# Reading mutations in a minibinder against haloacid dehalogenase

The target is haloacid dehalogenase from Actinomycetes.

Target sequence: MVAARVRQARRKILRAGAVVFDLDDTLLRSREAKWDHHKAVAARVYDLEVTDDDLLRHWGRPFDELITTLYRSAAPLPELRAANLALEPEFPKTAMAGAVDLVGHLLDRGIHVGVVTSANTEPAIADLTRIGFPVTRLLFVHGADITGAHKPDPAVFALARGVLESRGVDAARTVYVGDALMDMSAALGAGWDFVGVATGLVPGELFTRENIDWLDSLVEFTEVVSHGQA

Starting binder sequence: SMTPAERAEYRRELRRLARRLIVEMLADDDVTDEEFNRILQEVLDVAVKATGGLSDPADIELVVRVFVGVKRKEYRRRKAAEAGL

Modelled complex:
């Protein structure tokens, strides 16, 4: 059953004319870097322990409320912000395991690859470049500043659809890969196919309930390829 | 974005700020010249990265002050360990 799940997701991706990726928690390890950052600020500046449970309970709150809670109101808000910012350079986003290799593999097979993300375009390109993604080979990188819409609205893909259509790739041959239900909803609403990854907070079982092909991680895709399996 | 000359000037301003804060905050810590310069370089490298998006001098100083405080805590812990305290 696990092998069949992975084969279905891999087949969908490999048959595509284009594969479009979400950025945060799909190609980049973003949430874990942010959680490690908060833990380090709490521990190193304020001598406090912040746990995964603390972060899970409060994740999604406005930033100022989040840090006030996580750092236990240890200082006035401007100082809490300064503490967070002072340690931020130590916690850059990194590649998800297997992500750079998967993107390179798809490009080498002649599959178009793009990125559509809720992040802004210039920071997204900077992160992809720093990490070693082949950014100049990507067909597009569209951030929220360019798309003018956000998930779950399928309009987030309108510019990407135009680019893909100019290359002869229609919606039926386009796959979006993302970690969230909003990713899934936007892609399906645009007439695109979708493959989930269980690298964010949405468990793979939830993708199964939605009748969506999914991978536990991008390494699952590349590991099957490494063993020479078809 | 900043020209190379503007970045160099900003780095010099941050260096002056970091130097003043280290002198102030570690005044009682009997820091050698070598230790001072090491701390200064570490603070400056972080400050350049961490303050690049800030425009308010008070916010810039707050960030640098927090990081100097982190370095002071680490310095004191190391010195206590060396002395067996």
């Amino acid at each position: 059953m696990v092998a069949a799940r992975v084969r279905q997701a891999r087949r969908k991706i490999l048959r595509a004319g284009a594969v479009v990726f979400d950025l945060d928690d799909t190609l980049l390890r973003s949430r874990e870097a942010k959680w490690d950052h908060h833990k380090a600020v709490a521990a190193r500046v304020y001598d406090l322990e912040v746990t995964d449970d603390d972060l899970l309970r409060h994740w999604g709150r406005p930033f100022d409320e989040l840090i006030t809670t996580l750092y236990r109101s240890a200082a006035p808000l401007p100082e809490l912000r300064a503490a967070n910012l002072a340690l931020e350079p130590e916690f850059p986003k990194t590649a998800m395991a297997g992500a750079v290799d998967l993107v390179g593999h798809l490009l080498d097979r002649g599959i178009h690859v793009g990125v559509v993300t809720s992040a802004n375009t210039e920071p997204a390109i900077a992160d992809l470049t720093r990490i070693g993604f082949p950014v100049t080979r990507l067909l597009f990188v569209h951030g929220a500043d360019i798309t003018g819409a956000h998930k779950p609205d399928p309009a987030v893909f309108a510019l990407a659809r135009g680019v893909l259509e100019s290359r002869g790739v229609d919606a039926a041959r386009t796959v979006y890969v993302g970690d969230a239900l909003m990713d899934m909803s936007a892609a399906l609403g645009a007439g695109w196919d979708f493959v989930g990854v269980a690298t964010g907070l949405v468990p793979g079982e939830l993708f199964t309930r939605e009748n969506i092909d999914w991978l536990d991680s991008l390494v699952e895709f590349t590991e099957v390829v490494s063993h020479g399996q078809a | 974005s900043m020209t190379p000359a503007e970045r160099a000037e900003y780095r010099r301003e941050l260096r002056r700020l970091a130097r003043r804060l280290i002198v102030e905050m570690l005044a009682d810590d009997d820091v050698t010249d070598e230790e001072f310069n090491r701390i200064l370089q570490e603070v400056l490298d972080v400050a350049v990265k961490a303050t690049g998006g800030l425009s308010d001098p008070a916010d810039i100083e707050l960030v640098v002050r927090v990081f100097v405080g982190v370095k002071r805590k680490e310095y004191r812990r190391r010195k206590a360990a060396e002395a067996g305290l």

Every structure and outcome here is a computed prediction rather than a measurement.

## L54K + E74I

What happens when a binder leucine gains a charge and a glutamate loses one? Computed binding goes down sharply from the starting design, our first baseline. In that design, binder loop residue L54 rests against target L85, and E74 on binder helix 3 forms a salt bridge with target R44. The mutant has no reliable pose. Both replacements plausibly suit their partners poorly, but their effects cannot be separated.

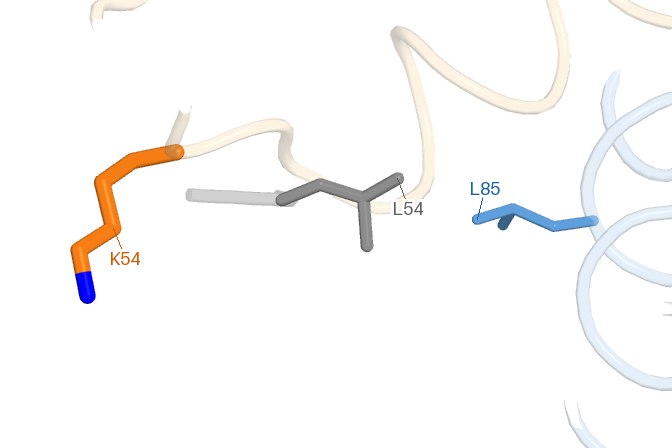
L54K overlaid on the baseline pose near target L85, with the old side chain gray, the new one orange and the target blue. Here and below, any dashes link polar atoms that lie close in one sampled model; only those that persist from model to model count as bonds in the text.

## L62V + K73Y

How does helix 3 fare with a shorter side chain at 62 and a ring at 73? It ranks far worse. Binder L62 had touched target P78, E79 and A82, while binder K73 had a hydrogen bond to the target's R44 backbone and a salt bridge to its D47. Valine has less reach and tyrosine no positive charge, though without a dependable pose neither can be singled out.

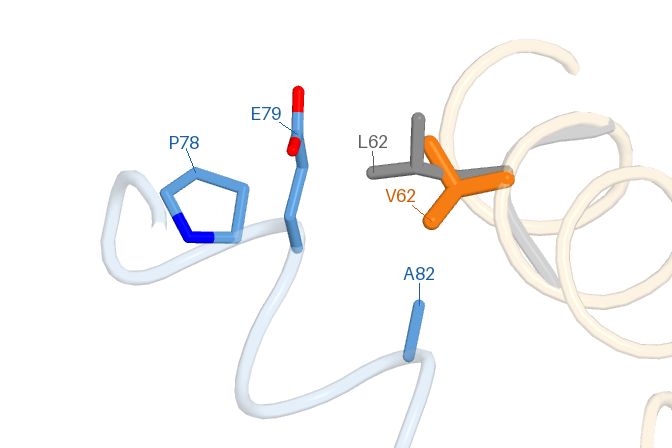
L62V overlaid on the baseline pose, with target P78, E79 and A82.

## F67L + V70M

Suppose we remove the ring at 67 and lengthen the side chain at 70: which way does the prediction move? Computed binding goes down. In the baseline, binder F67 lies against target A86 and L87, and binder V70 only grazes target R44 and V45. The mutant's placement is uncertain, so contacts cannot tell us which mutation costs more.

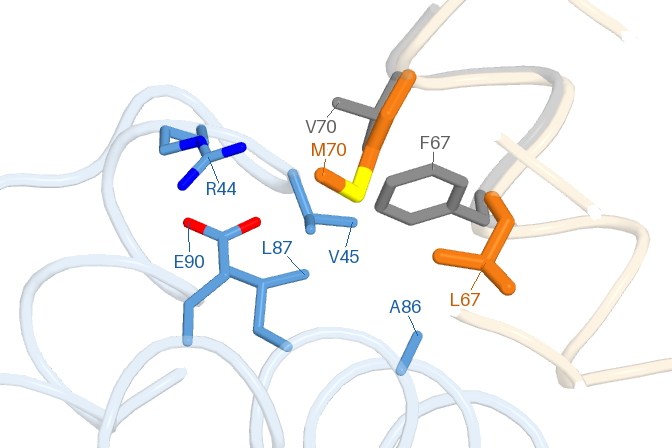
F67L + V70M with target R44, V45, A86, L87 and E90.

## L54F + E74R

What about an aromatic residue at 54 and a reversed charge at 74? This mutant ranks far worse and cannot be placed with confidence. Arginine would face target R44 with a like charge, a plausible penalty where a salt bridge had been. Phenylalanine may also fit less neatly than leucine against target L85.

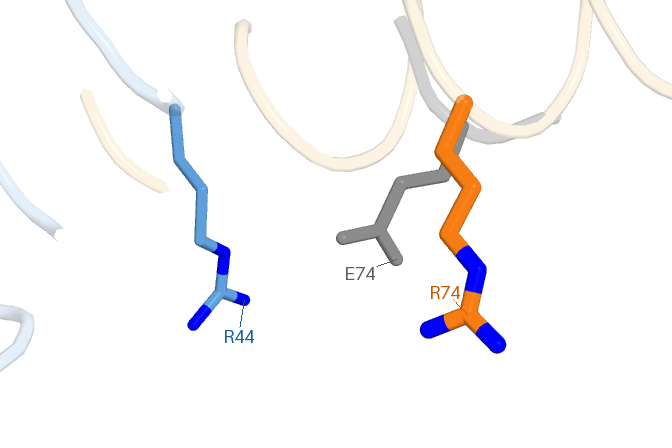
E74R overlaid on the baseline pose beside target R44.

## V46E + A50L

How does binder helix 2 respond to an acid at 46 and a leucine at 50? Computed binding goes down steeply, leaving no clear pose. Binder V46 had just brushed target A86, while the small binder A50 sat against target P89. Leucine may crowd that close approach, and glutamate may be repelled by nearby target E90.

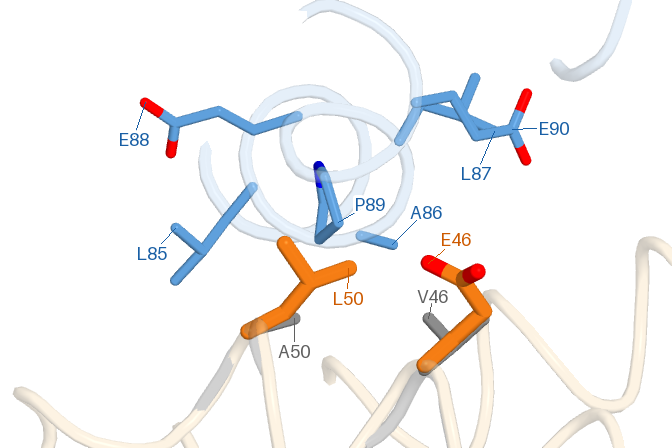
V46E + A50L overlaid on the baseline pose, with target L85 through E90.

## K49M + V66M

Where do two methionines take us? The design ranks far worse, with no trustworthy pose. Binder K49 had leaned on target P89, and binder V66 had nestled among target V45, A82 and A83. Methionine is hydrophobic like valine but may be too long for that space, although the mutation at 49 could also contribute.

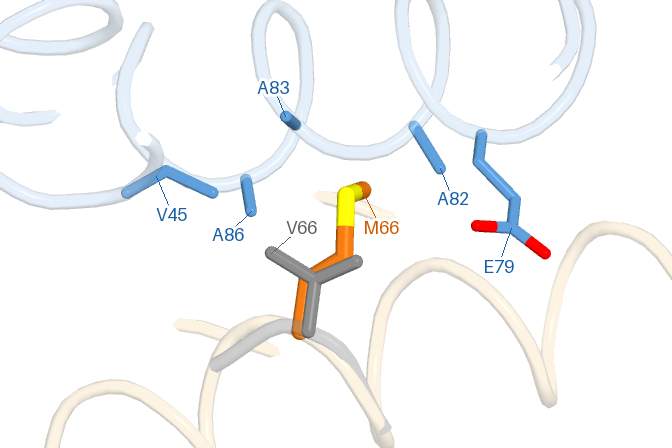
V66M overlaid on the baseline pose, with target V45, A82 and A83 among its neighbors.

## V46L + F67L

What if positions 46 and 67 both become leucine? Computed binding goes up by a large margin, and this mutant becomes the baseline. Binder L46 reaches target E90, where valine had only skimmed target A86. Binder L67 keeps target A86 but lets go of L87. Elsewhere, binder A50 gains target A86, while binder L62 loses target E79 and A82.

This suggests that the binder settles a little differently on the target helix. Since F67L ranked worse alongside V70M, the accompanying mutation matters, and neither leucine can claim the gain alone.

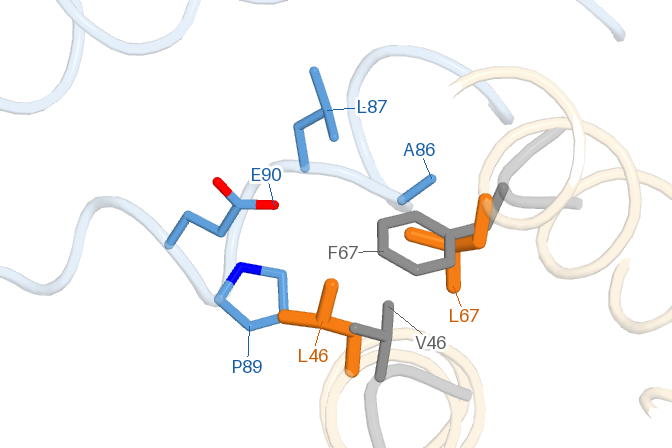
V46L + F67L with target A86, L87, P89 and E90.

## L67M + K73T

What follows from methionine at 67 and threonine at 73? The rank is essentially unchanged, so the baseline stays. Binder M67 meets target A86 as leucine did. Binder T73 gives up the bonds to target R44 and D47 and finds no lasting partner. Meanwhile binder L46 picks up target P89, and binder A50 loses target A86. The lysine's polar contacts appear dispensable, at least in this pairing.

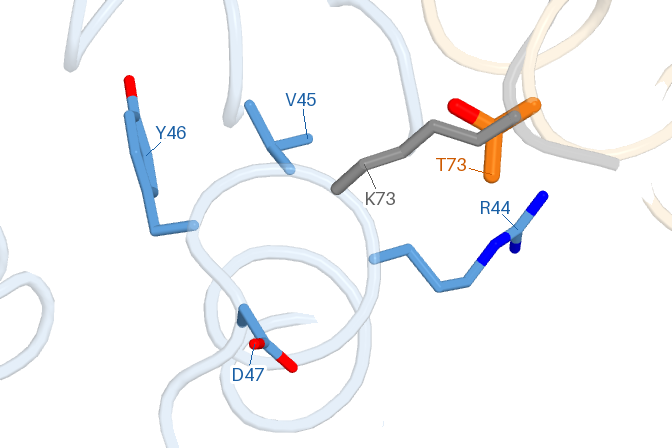
K73T with target R44, V45, Y46 and D47.

## K49N + A50I

How do asparagine and isoleucine do as neighbors on helix 2? They rank far worse, and the pose becomes uncertain. Binder K49 and A50 had both touched target P89, with A50 also against target A86. Asparagine lacks lysine's long hydrocarbon stem, and branched isoleucine needs much more room than alanine. Either could disturb the fit around the proline.

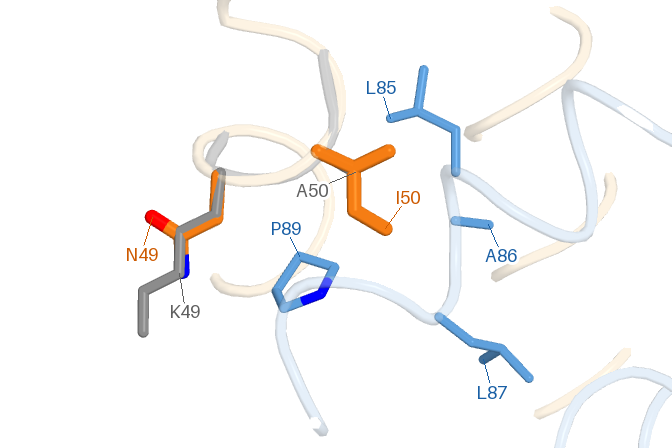
K49N + A50I overlaid on the baseline pose, with target L85, A86, L87 and P89.

## V66N + V70Y

What if two valines give way to an amide and an aromatic ring? Computed binding goes far down, with no convincing pose. Binder V66 had occupied a nonpolar patch of target V45, A82, A83 and A86, where asparagine would probably find few hydrogen bond partners. Tyrosine also adds considerable bulk where binder V70 had scarcely reached target R44 and V45.

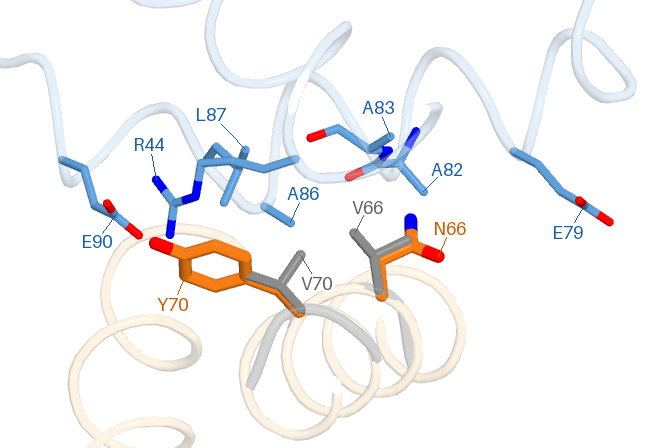
V66N + V70Y overlaid on the baseline pose, with target residues including R44, A82, A83 and A86.

## G53K + S55D

Does adding two charges to a binder loop make a difference? It does: the mutant ranks better, and both mutations join the baseline. Neither position has a persistent target contact before or after, so contacts do not explain the gain. An effect on the loop that holds binder L54 is one possibility.

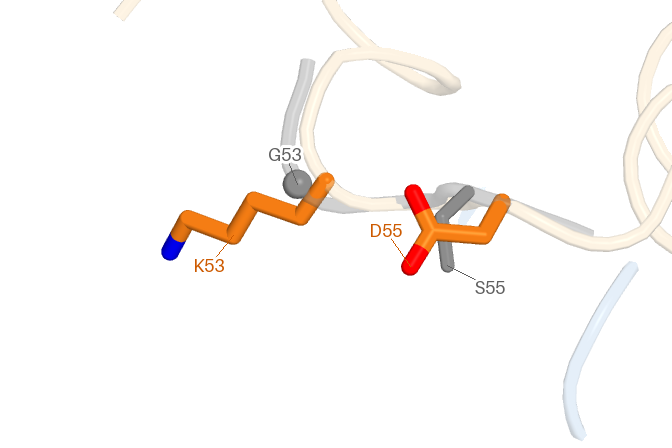
G53K + S55D, with no target residue close enough to draw.

## L62K + K73R

What do lysine at 62 and arginine at 73 bring? Computed binding holds about level, and neither is kept. Binder K62 retains target P78, perhaps through its hydrocarbon stem, but loses leucine's contact with target E79. Binder R73 keeps the hydrogen bond to the target's R44 backbone without the salt bridge to D47. Again, that bridge seems optional.

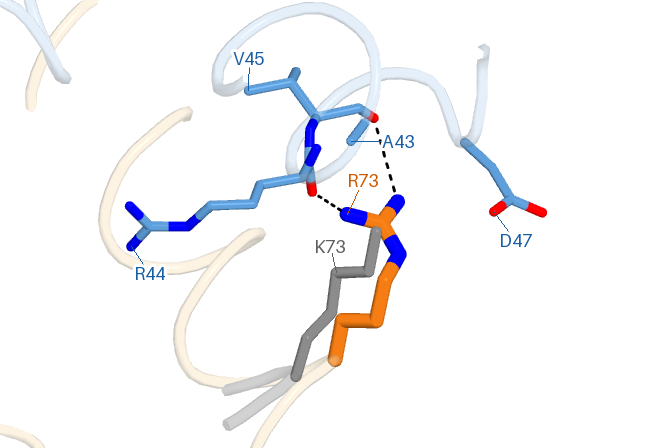
K73R with target A43, R44, V45 and D47.

## K49G + K73I

And if two binder lysines become glycine and isoleucine? The mutant ranks far worse and lacks a reliable pose. Glycine removes the side chain that lay on target P89 and may loosen helix 2. Isoleucine cannot reproduce lysine's bonds to target R44 and D47. Since the K73T mutant lost those bonds at little cost, suspicion leans toward position 49, without proof.

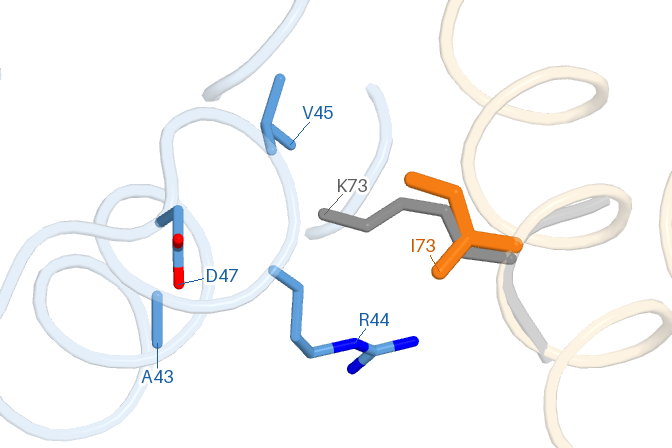
K73I with target A43, R44, V45 and D47.

## V63I + V70M

What comes of enlarging two hydrophobic side chains on helix 3? Computed binding goes down a long way. Binder I63 touches the same target A82, L85 and A86 as valine, and binder M70 now presses against target R44 and L87. Binder K73 adds a hydrogen bond to the target's V45 backbone and packing with its D47.

However, binder V66 loses target A86, and binder K71 comes close to the like-charged target R44. The added bulk may shift the helix unfavorably, so new contacts need not mean a better fit.

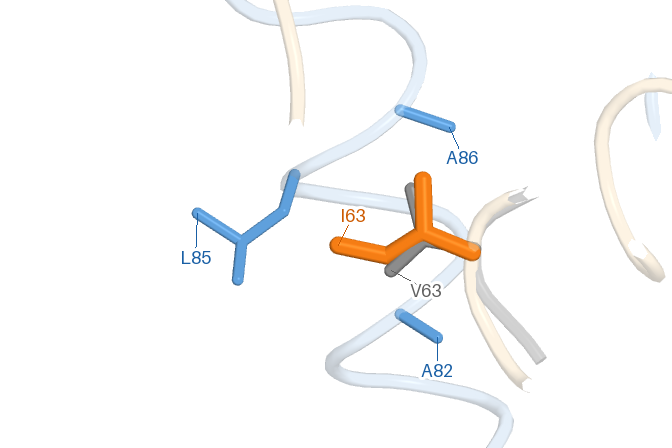
V63I with target A82, L85 and A86.

## A50S + V70I

How about one extra hydroxyl at 50 and one extra carbon at 70? The mutant ranks about the same, leaving the baseline in place. Binder S50 preserves alanine's contacts with target A86 and P89, presumably because it is still small. Binder I70 rests on target V45 and L87, a fuller contact than valine made, yet the pair brings no net gain.

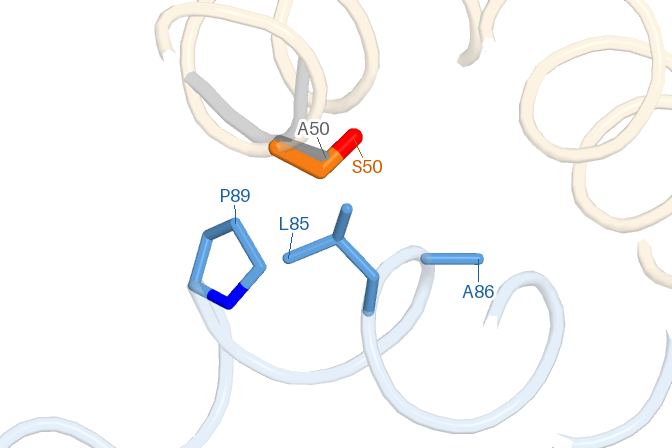
A50S with target L85, A86 and P89.

## A50K + K73Q

What happens when position 50 gains a lysine and position 73 trades one for glutamine? Computed binding goes down heavily, and no pose is convincing. Glutamine cannot form a salt bridge with target D47, but that loss has been tolerated before. The likelier problem is fitting lysine against target A86 and P89, in line with the mutants carrying leucine or isoleucine at 50.

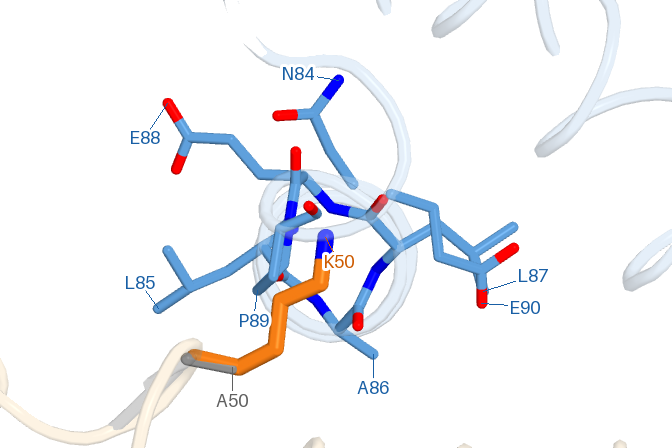
A50K overlaid on the baseline pose, with target N84 through E90.

## L54W + V66L

How does the binder take to tryptophan at 54 and leucine at 66? It ranks far worse, and its placement is unresolved. Binder L54 had covered target L85, and binder V66 had fitted among target V45, A82, A83 and A86. Both replacements remain hydrophobic, which points to size or shape as the difficulty at one or both sites.

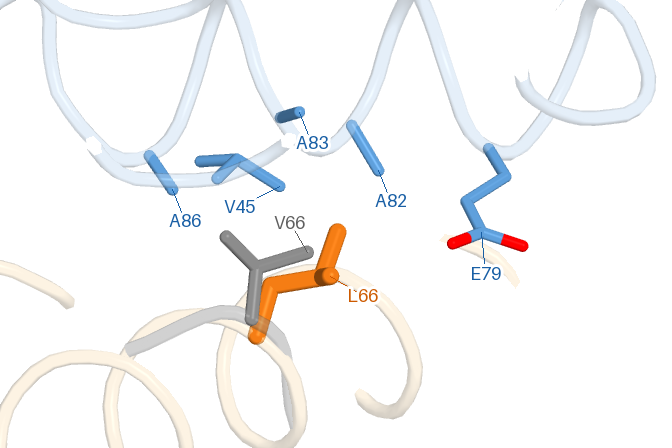
V66L with target V45, E79, A82, A83 and A86.

## T32S + L46G

What if we trim a loop threonine and remove the side chain at 46? Computed binding goes up, and both mutations are kept. Binder position 32 has no stable target contact in either form. Binder L46 had only a glancing touch with target P89 and E90 in the baseline, and glycine makes no steady contact. The contacts leave this gain unexplained, but leucine at 46 is evidently not required.

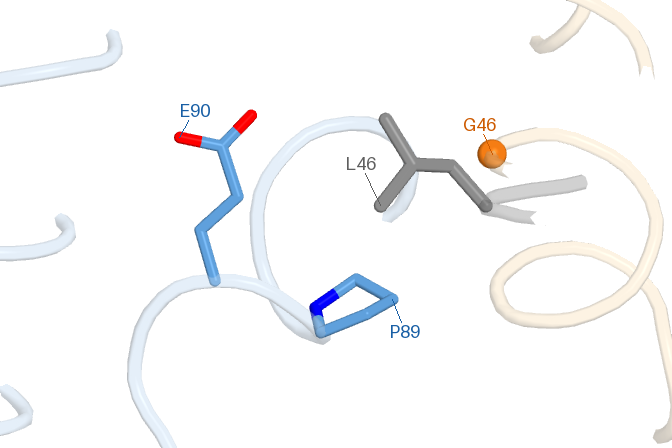
L46G with target P89 and E90.

## What this target wants from a binder

The best design overall carries T32S + V46G + G53K + S55D + F67L relative to the start. It ranks far better than the starting design, and its interface is predicted with confidence.

Final binder sequence: SMTPAERAEYRRELRRLARRLIVEMLADDDVSDEEFNRILQEVLDGAVKATGKLDDPADIELVVRVLVGVKRKEYRRRKAAEAGL

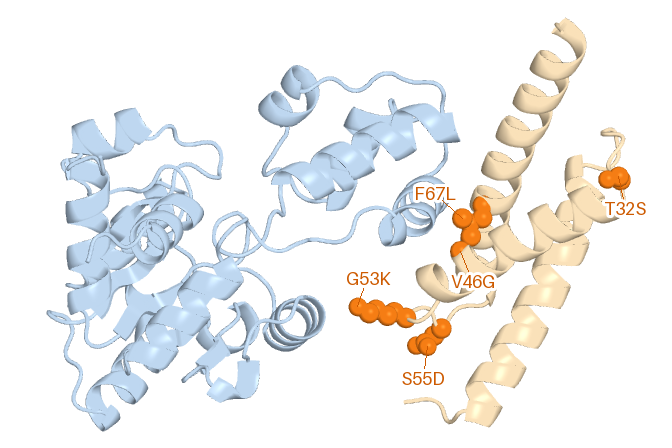
The whole final complex, with the target pale blue, the binder pale orange and the side chains that differ from the start as orange spheres.

The predictions favor modest hydrophobic side chains along the target's surface from P78 to P89. At the center, binder V63 meets target A82, L85 and A86, binder V66 meets target V45, A82, A83 and A86, and binder L67 adds to the contact with A86. Around them, the preferred residues are leucine at binder 54 against target L85, lysine at 49 against target P89, and a small alanine or serine at 50. Glutamate at binder 74 complements target R44.

Other binder positions appear more forgiving. Lysine at 62, methionine at 67, isoleucine at 70 and threonine or arginine at 73 all occur in mutants that hold their rank. Position 46 needs no side chain, and the favored K53 and D55 pair needs no direct target contact.

The predictions argue against bulk at binder 50, larger or polar residues at 66, aromatic or charged residues at 54, replacing K49 or E74, and enlarging 63 and 70 together. Because the mutations come in pairs, each preference for a single position remains an inference.